A tryptophan near the N terminus of TusB from Cronobacter sakazakii lay at the centre of the target site, where both chains of the starting antibody Fv met it. The structures were computed rather than measured, as was every judgement of whether a change strengthened, weakened or preserved binding.

Target sequence: MLYTLSRSPWQVDIHALLRLVRSGDDILLMQNGVVAALHDSRYVAVLLASPARVVALENDVEARGLVAQISSSIDTISYTEFVNLTVKHASQMAW

Starting design: VH: EVQLVQSGAEVKKPGESLKISCKGSGYTFGFDVIGWVRQMPGKGLEWMGLIDTDISFQEYSPSFQGQVTISADKSITTAYLQWSSLKASDTAMYYCARRPADRGTPRDSWGQGTLVTVSS VL: DIVMTQTPLSSPVTLGQPASISCRSSQSLERGDGYDDLSWLQQRPGQPPRLLIYEAKNRESGVPDRFSGSGAGTDFTLKISRVEAEDVGVYYCMQTYDDDRTFGGGTKVEIK

Numbering runs sequentially along each chain, without an antibody scheme. Binder residues are marked heavy or light, and all others belong to TusB. Initially, heavy Val33, Leu50, Asp52 and Phe57 and light Asp99 surrounded that tryptophan, Trp10. Heavy Asp52 and Asp54 formed salt bridges with the target's Arg42, and light Asp37 paired with Arg7.

## Heavy Asp102Leu

Heavy Asp102Leu made for an essentially unchanged binder in the prediction. The CDR-H3 aspartate had no lasting contact, whereas leucine lay against Arg42 and Tyr43. However, heavy Asp52 and Asp54 lost their salt bridges to Arg42, which may have offset the new packing. The starting sequence remained the working design.

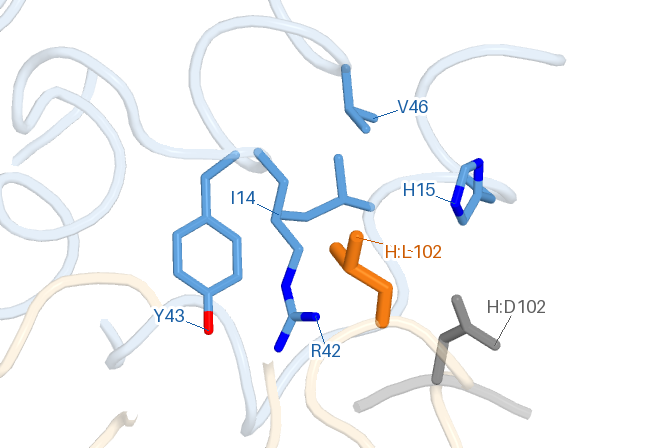
Heavy Asp102Leu is shown with the old side chain in gray, the new one in orange and target residues, including Arg42 and Tyr43, in blue. Dashes in these pictures mark polar contacts in a single prediction; the description keeps to bonds found in a majority of the models.

## Light Thr96Lys

With light Thr96Lys present, the binder's hold was predicted to stay about the same. Threonine in this CDR-L3 position only grazed Arg7 and Gln11, and lysine only grazed Gln11. The added charge apparently found no partner, and the change was not kept.

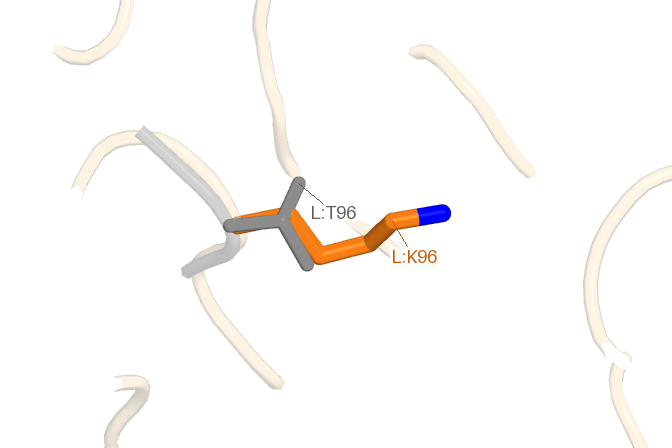
Light Thr96Lys is shown with no target residue near enough to be drawn.

## Light Asp99Ser

Versus the working design, light Asp99Ser was predicted to be the weaker binder. The CDR-L3 aspartate had hydrogen-bonded to Ser8, Trp10 and Gln11. Serine touched Trp10 and Gln11 but bonded only to Ser8, suggesting that a short hydroxyl side chain could not replace the carboxylate in this polar network. Aspartate was retained.

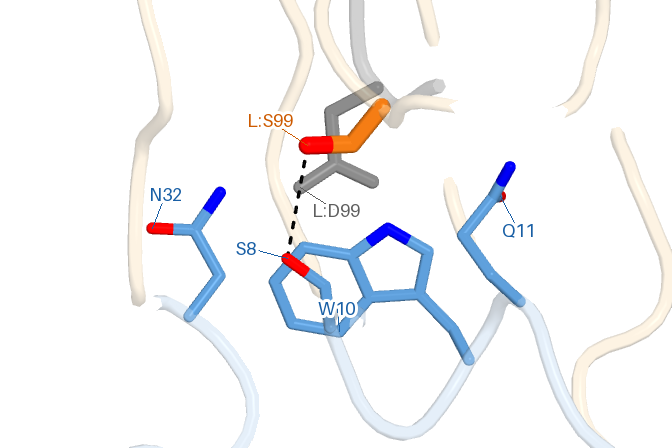
Light Asp99Ser is shown beside Ser8, Trp10, Gln11 and Asn32.

## Heavy Asp54Glu

With heavy Asp54Glu in place, the modelled target was engaged slightly less well, and the mutant was set aside. Glutamate preserved the CDR-H2 salt bridge to Arg42 and added a hydrogen bond to its backbone. Yet heavy Asp52 and Phe57 lost their packing against Trp10, and light Asp99 its bond to that residue. Accommodating the longer side chain may have disturbed the centre of the site.

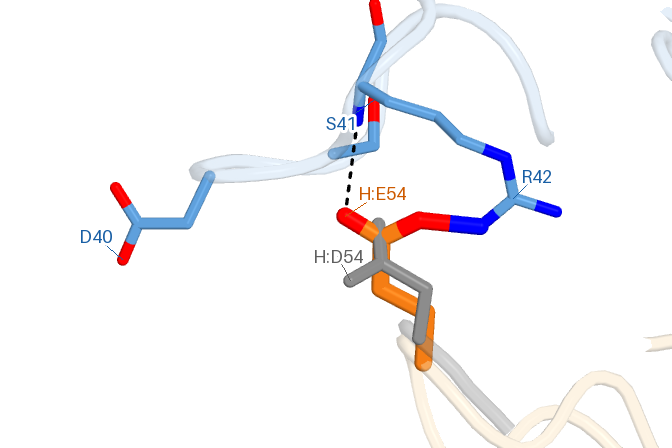
Heavy Asp54Glu is shown with Asp40, Ser41 and Arg42.

## Heavy Asp52Val

The heavy Asp52Val mutant, modelled with the target, seemed no different as a binder. Valine still rested against Trp10 but gave up the salt bridge to Arg42 and the hydrogen bond to Tyr43. New CDR-H1 contacts, including those of heavy Phe31 with Ser41 and Tyr43, may have compensated. The aspartate stayed.

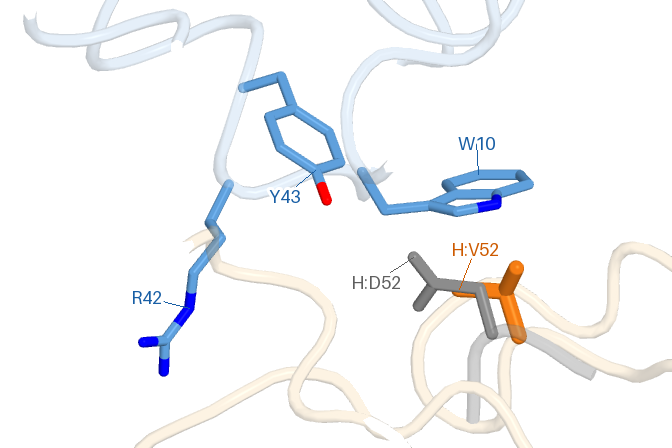
Heavy Asp52Val appears among Trp10, Arg42 and Tyr43.

## Heavy Asp54Gln/light Tyr97Trp

Heavy Asp54Gln/light Tyr97Trp won on predicted affinity and became the working design. Glutamine exchanged the salt bridge for hydrogen bonds to Arg42 and to the backbone of Asp40 and Arg42; unlike a carboxylate, an amide can donate such bonds as well as accept them. Tryptophan, like the tyrosine before it, lay against Arg7 and bonded to it through the main chain. Because the changes came together, neither could be credited alone.

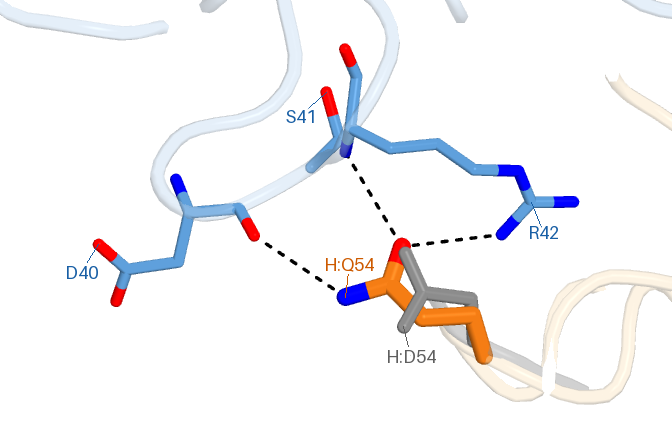
Heavy Asp54Gln is drawn next to Asp40, Ser41 and Arg42.

## Heavy Gln54Glu

Heavy Gln54Glu made for a worse predicted binder, so glutamine was kept. Glutamate restored the salt bridge to Arg42 but lost the bond to the Asp40 backbone. Since the two side chains are nearly the same size, the result suggested that a neutral hydrogen-bond donor suited this spot better than a charge of equal reach.

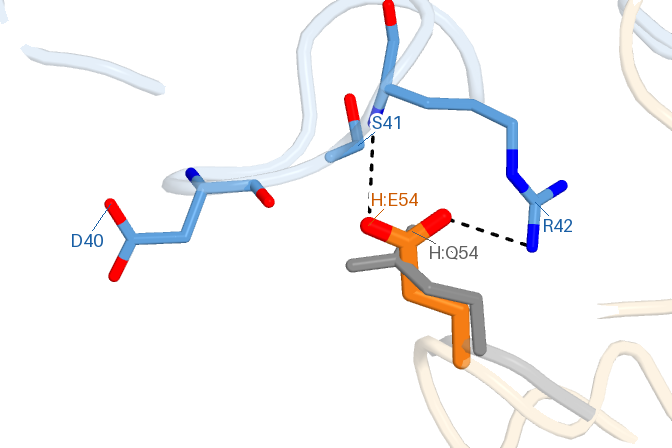
Heavy Gln54Glu is shown alongside Asp40, Ser41 and Arg42.

## Heavy Phe31Asp/light Asp100Asn

Given heavy Phe31Asp/light Asp100Asn, the binder's hold was predicted to tighten, and both changes were carried forward. The CDR-H1 phenylalanine had leaned on Arg42, which the aspartate scarcely reached, while light position 100 made no stable contact before or after. The contacts did not explain the gain or show which change produced it.

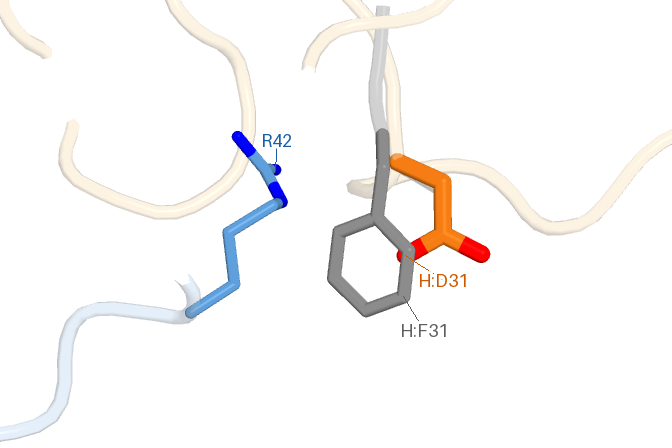
Heavy Phe31Asp is shown near Arg42.

## Heavy Asp102Leu on a new background

Compared with the updated working design, heavy Asp102Leu was predicted to be a slightly stronger binder and was adopted. Aspartate had only brushed Asp13, His15 and Arg42, whereas leucine again settled against Arg42 and Tyr43. This time no salt bridge to Arg42 was lost, which may be why a previously neutral change now helped.

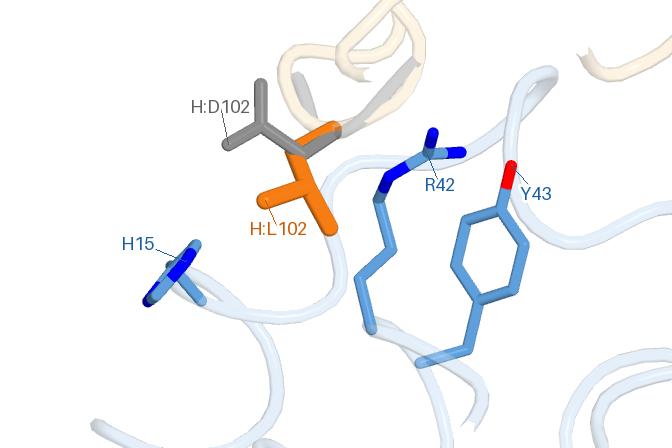
Heavy Asp102Leu appears with His15, Arg42 and Tyr43.

## Light Trp97Asp/Asp98Tyr

With light Trp97Asp/Asp98Tyr, computed engagement of the target was worse, and the pair was dropped. Light Asp97 formed a salt bridge to Arg7 in place of the tryptophan's packing, while light position 98 remained at the fringe of Gln11. Light Asp99 also ceased to pack against Trp10. An aromatic face may suit Arg7 better than another charge, although the changes were not separated.

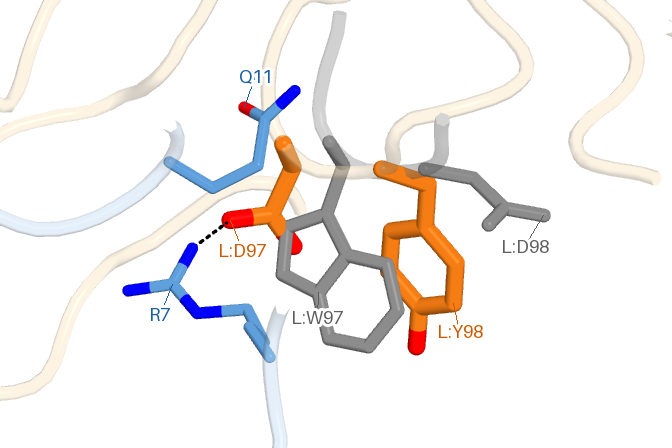
Light Trp97Asp/Asp98Tyr is shown with Arg7 and Gln11.

## Heavy Val33Leu/Gly104Leu

Modelled in the complex, heavy Val33Leu/Gly104Leu appeared to be a weaker binder and was not kept. Heavy Leu33 touched Trp10 as valine had, and heavy Leu104 pressed against Gln11, Val12 and Asp13, which glycine had merely skirted. Meanwhile, heavy Asp52 lost its packing with Trp10 and light Asp37 its salt bridge to Arg7. Extra bulk at either position may have displaced more useful contacts.

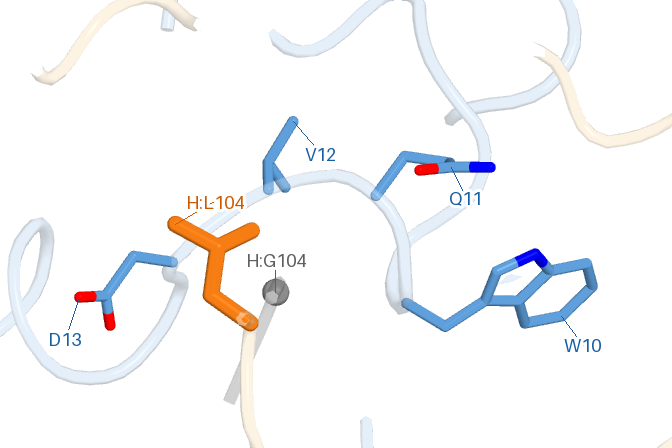
Heavy Gly104Leu is drawn beside Trp10, Gln11, Val12 and Asp13.

## Light Gly32Ala

Light Gly32Ala roughly tied with the working design on predicted affinity. The CDR-L1 glycine had hardly met Ala94, while alanine made contact with Met93 and Trp95. This additional packing at the target's C terminus apparently counted for little, and glycine was retained.

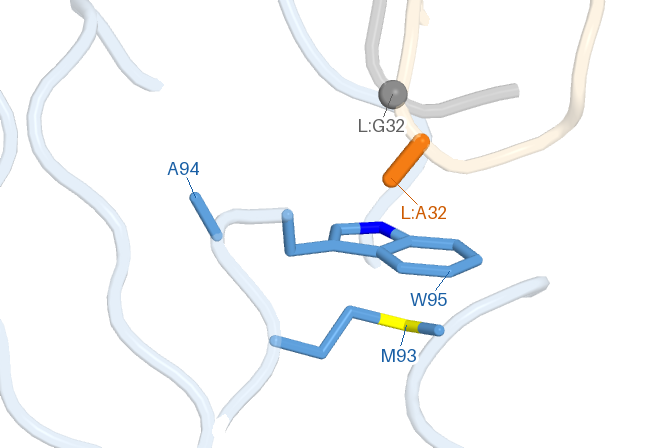
Light Gly32Ala is shown with Met93, Ala94 and Trp95.

## Heavy Gln54Glu/Gly104Leu

Heavy Gln54Glu/Gly104Leu made for a far worse binder in the prediction and was discarded. Glutamate again traded the Asp40 backbone bond for a salt bridge to Arg42, and leucine again lay along Gln11, Val12 and Asp13. The bridge between light Asp37 and Arg7 disappeared in both mutants carrying heavy Leu104, suggesting that this leucine added to the penalty already seen for glutamate.

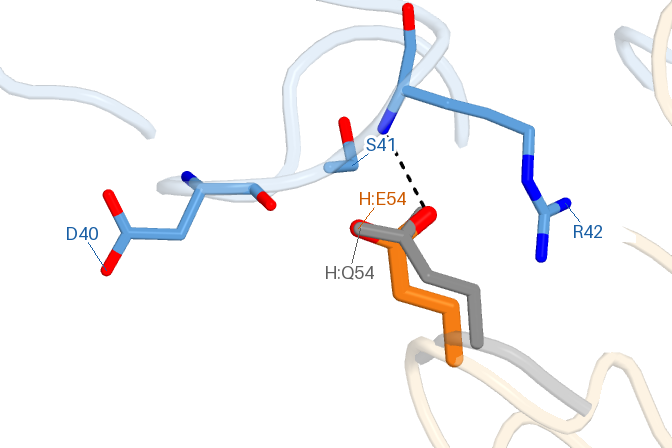
Heavy Gln54Glu appears next to Asp40, Ser41 and Arg42.

## Heavy Phe57Met

With heavy Phe57Met present, the hold on the target was expected to loosen, so phenylalanine stayed. The CDR-H2 ring had touched Trp10, Val35 and Leu66. Methionine did not reach Leu66, and light Asp99 lost its packing against Trp10. A flexible, unbranched chain may have fitted this hydrophobic patch less well.

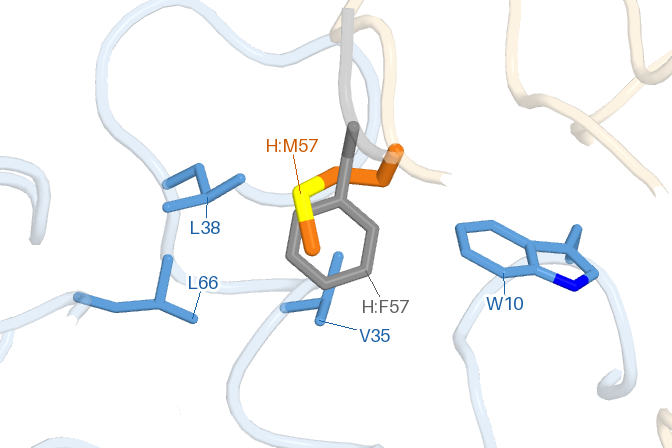
Heavy Phe57Met is shown among Trp10, Val35, Leu38 and Leu66.

## Heavy Gly30Thr/Leu102Trp

Relative to the working design, heavy Gly30Thr/Leu102Trp was computed to be the weaker binder and was left behind. Threonine preserved the glycine's main-chain bond to Arg42. Tryptophan covered His15 and Val46 in addition to Arg42 and Tyr43, but heavy Asp52 lost its hydrogen bond and packing with Tyr43. The large ring may have crowded that tyrosine, though a cost from threonine could not be excluded.

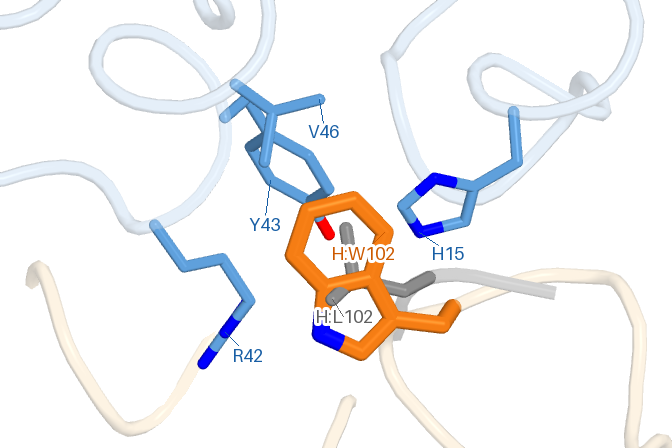
Heavy Leu102Trp is drawn with His15, Arg42, Tyr43 and Val46.

## Light Asp98Thr

With light Asp98Thr in place, the target was predicted to be engaged about as well as before. Aspartate had made only marginal contact with Gln11, and threonine bonded to it through the main chain, an interaction that needs no particular side chain. The change was not adopted.

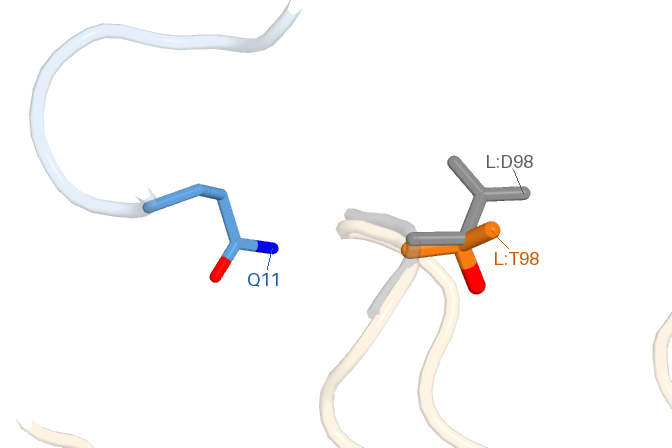
Light Asp98Thr is shown beside Gln11.

## Heavy Phe57Ile

The modelled heavy Phe57Ile mutant seemed a slightly stronger binder and was kept. Isoleucine gave up the ring's contacts with Trp10 and Leu66, retained Val35 and gained Leu38, while light Asp98 regained a main-chain bond to Gln11. Taken with the methionine result, this suggested that shape mattered beyond hydrophobicity, with a compact, branched side chain suiting Val35 and Leu38.

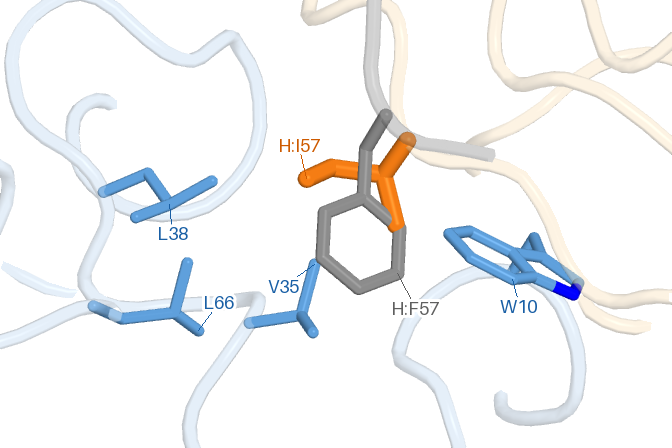
Heavy Phe57Ile appears among Trp10, Val35, Leu38 and Leu66.

## The final design and the site's preferences

The best design combined heavy Phe31Asp/Asp54Gln/Phe57Ile/Asp102Leu with light Tyr97Trp/Asp100Asn. It was predicted to bind far better than the start, and its interface was modelled with confidence.

Final design: VH: EVQLVQSGAEVKKPGESLKISCKGSGYTFGDDVIGWVRQMPGKGLEWMGLIDTQISIQEYSPSFQGQVTISADKSITTAYLQWSSLKASDTAMYYCARRPALRGTPRDSWGQGTLVTVSS VL: DIVMTQTPLSSPVTLGQPASISCRSSQSLERGDGYDDLSWLQQRPGQPPRLLIYEAKNRESGVPDRFSGSGAGTDFTLKISRVEAEDVGVYYCMQTWDDNRTFGGGTKVEIK

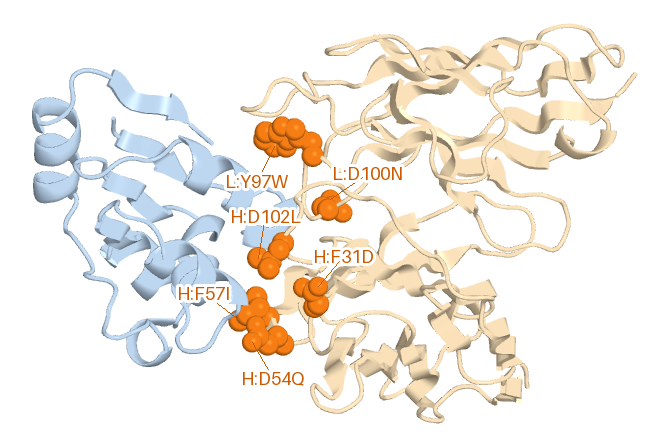
The whole final complex is shown with TusB in pale blue, the binder in pale orange and side chains that differ from the start as orange spheres.

The predictions favored a binder that enclosed Trp10 with heavy Val33, Leu50, Asp52 and Glu59, while the carboxylate of light Asp99 bonded to Ser8, Trp10 and Gln11. Around Arg42 and Tyr43, they favored a neutral amide at heavy position 54 and a medium-sized hydrophobic side chain at heavy position 102. Branched isoleucine at heavy position 57 suited Val35 and Leu38, and Arg7 was best served by an aromatic residue at light position 97 together with the salt bridge from light Asp37. Heavy Asp31 and light Asn100 were favored as a pair, for reasons that remained unclear.

The predictions argued against glutamate at heavy position 54, methionine at heavy position 57 and serine at light position 99. Less certainly, since the evidence came from paired changes, they discouraged more bulk than heavy Val33, Leu102 and Gly104 provided. An extra salt bridge or broader packing often brought no predicted benefit when established contacts with Trp10, Tyr43 or Arg7 were lost in exchange.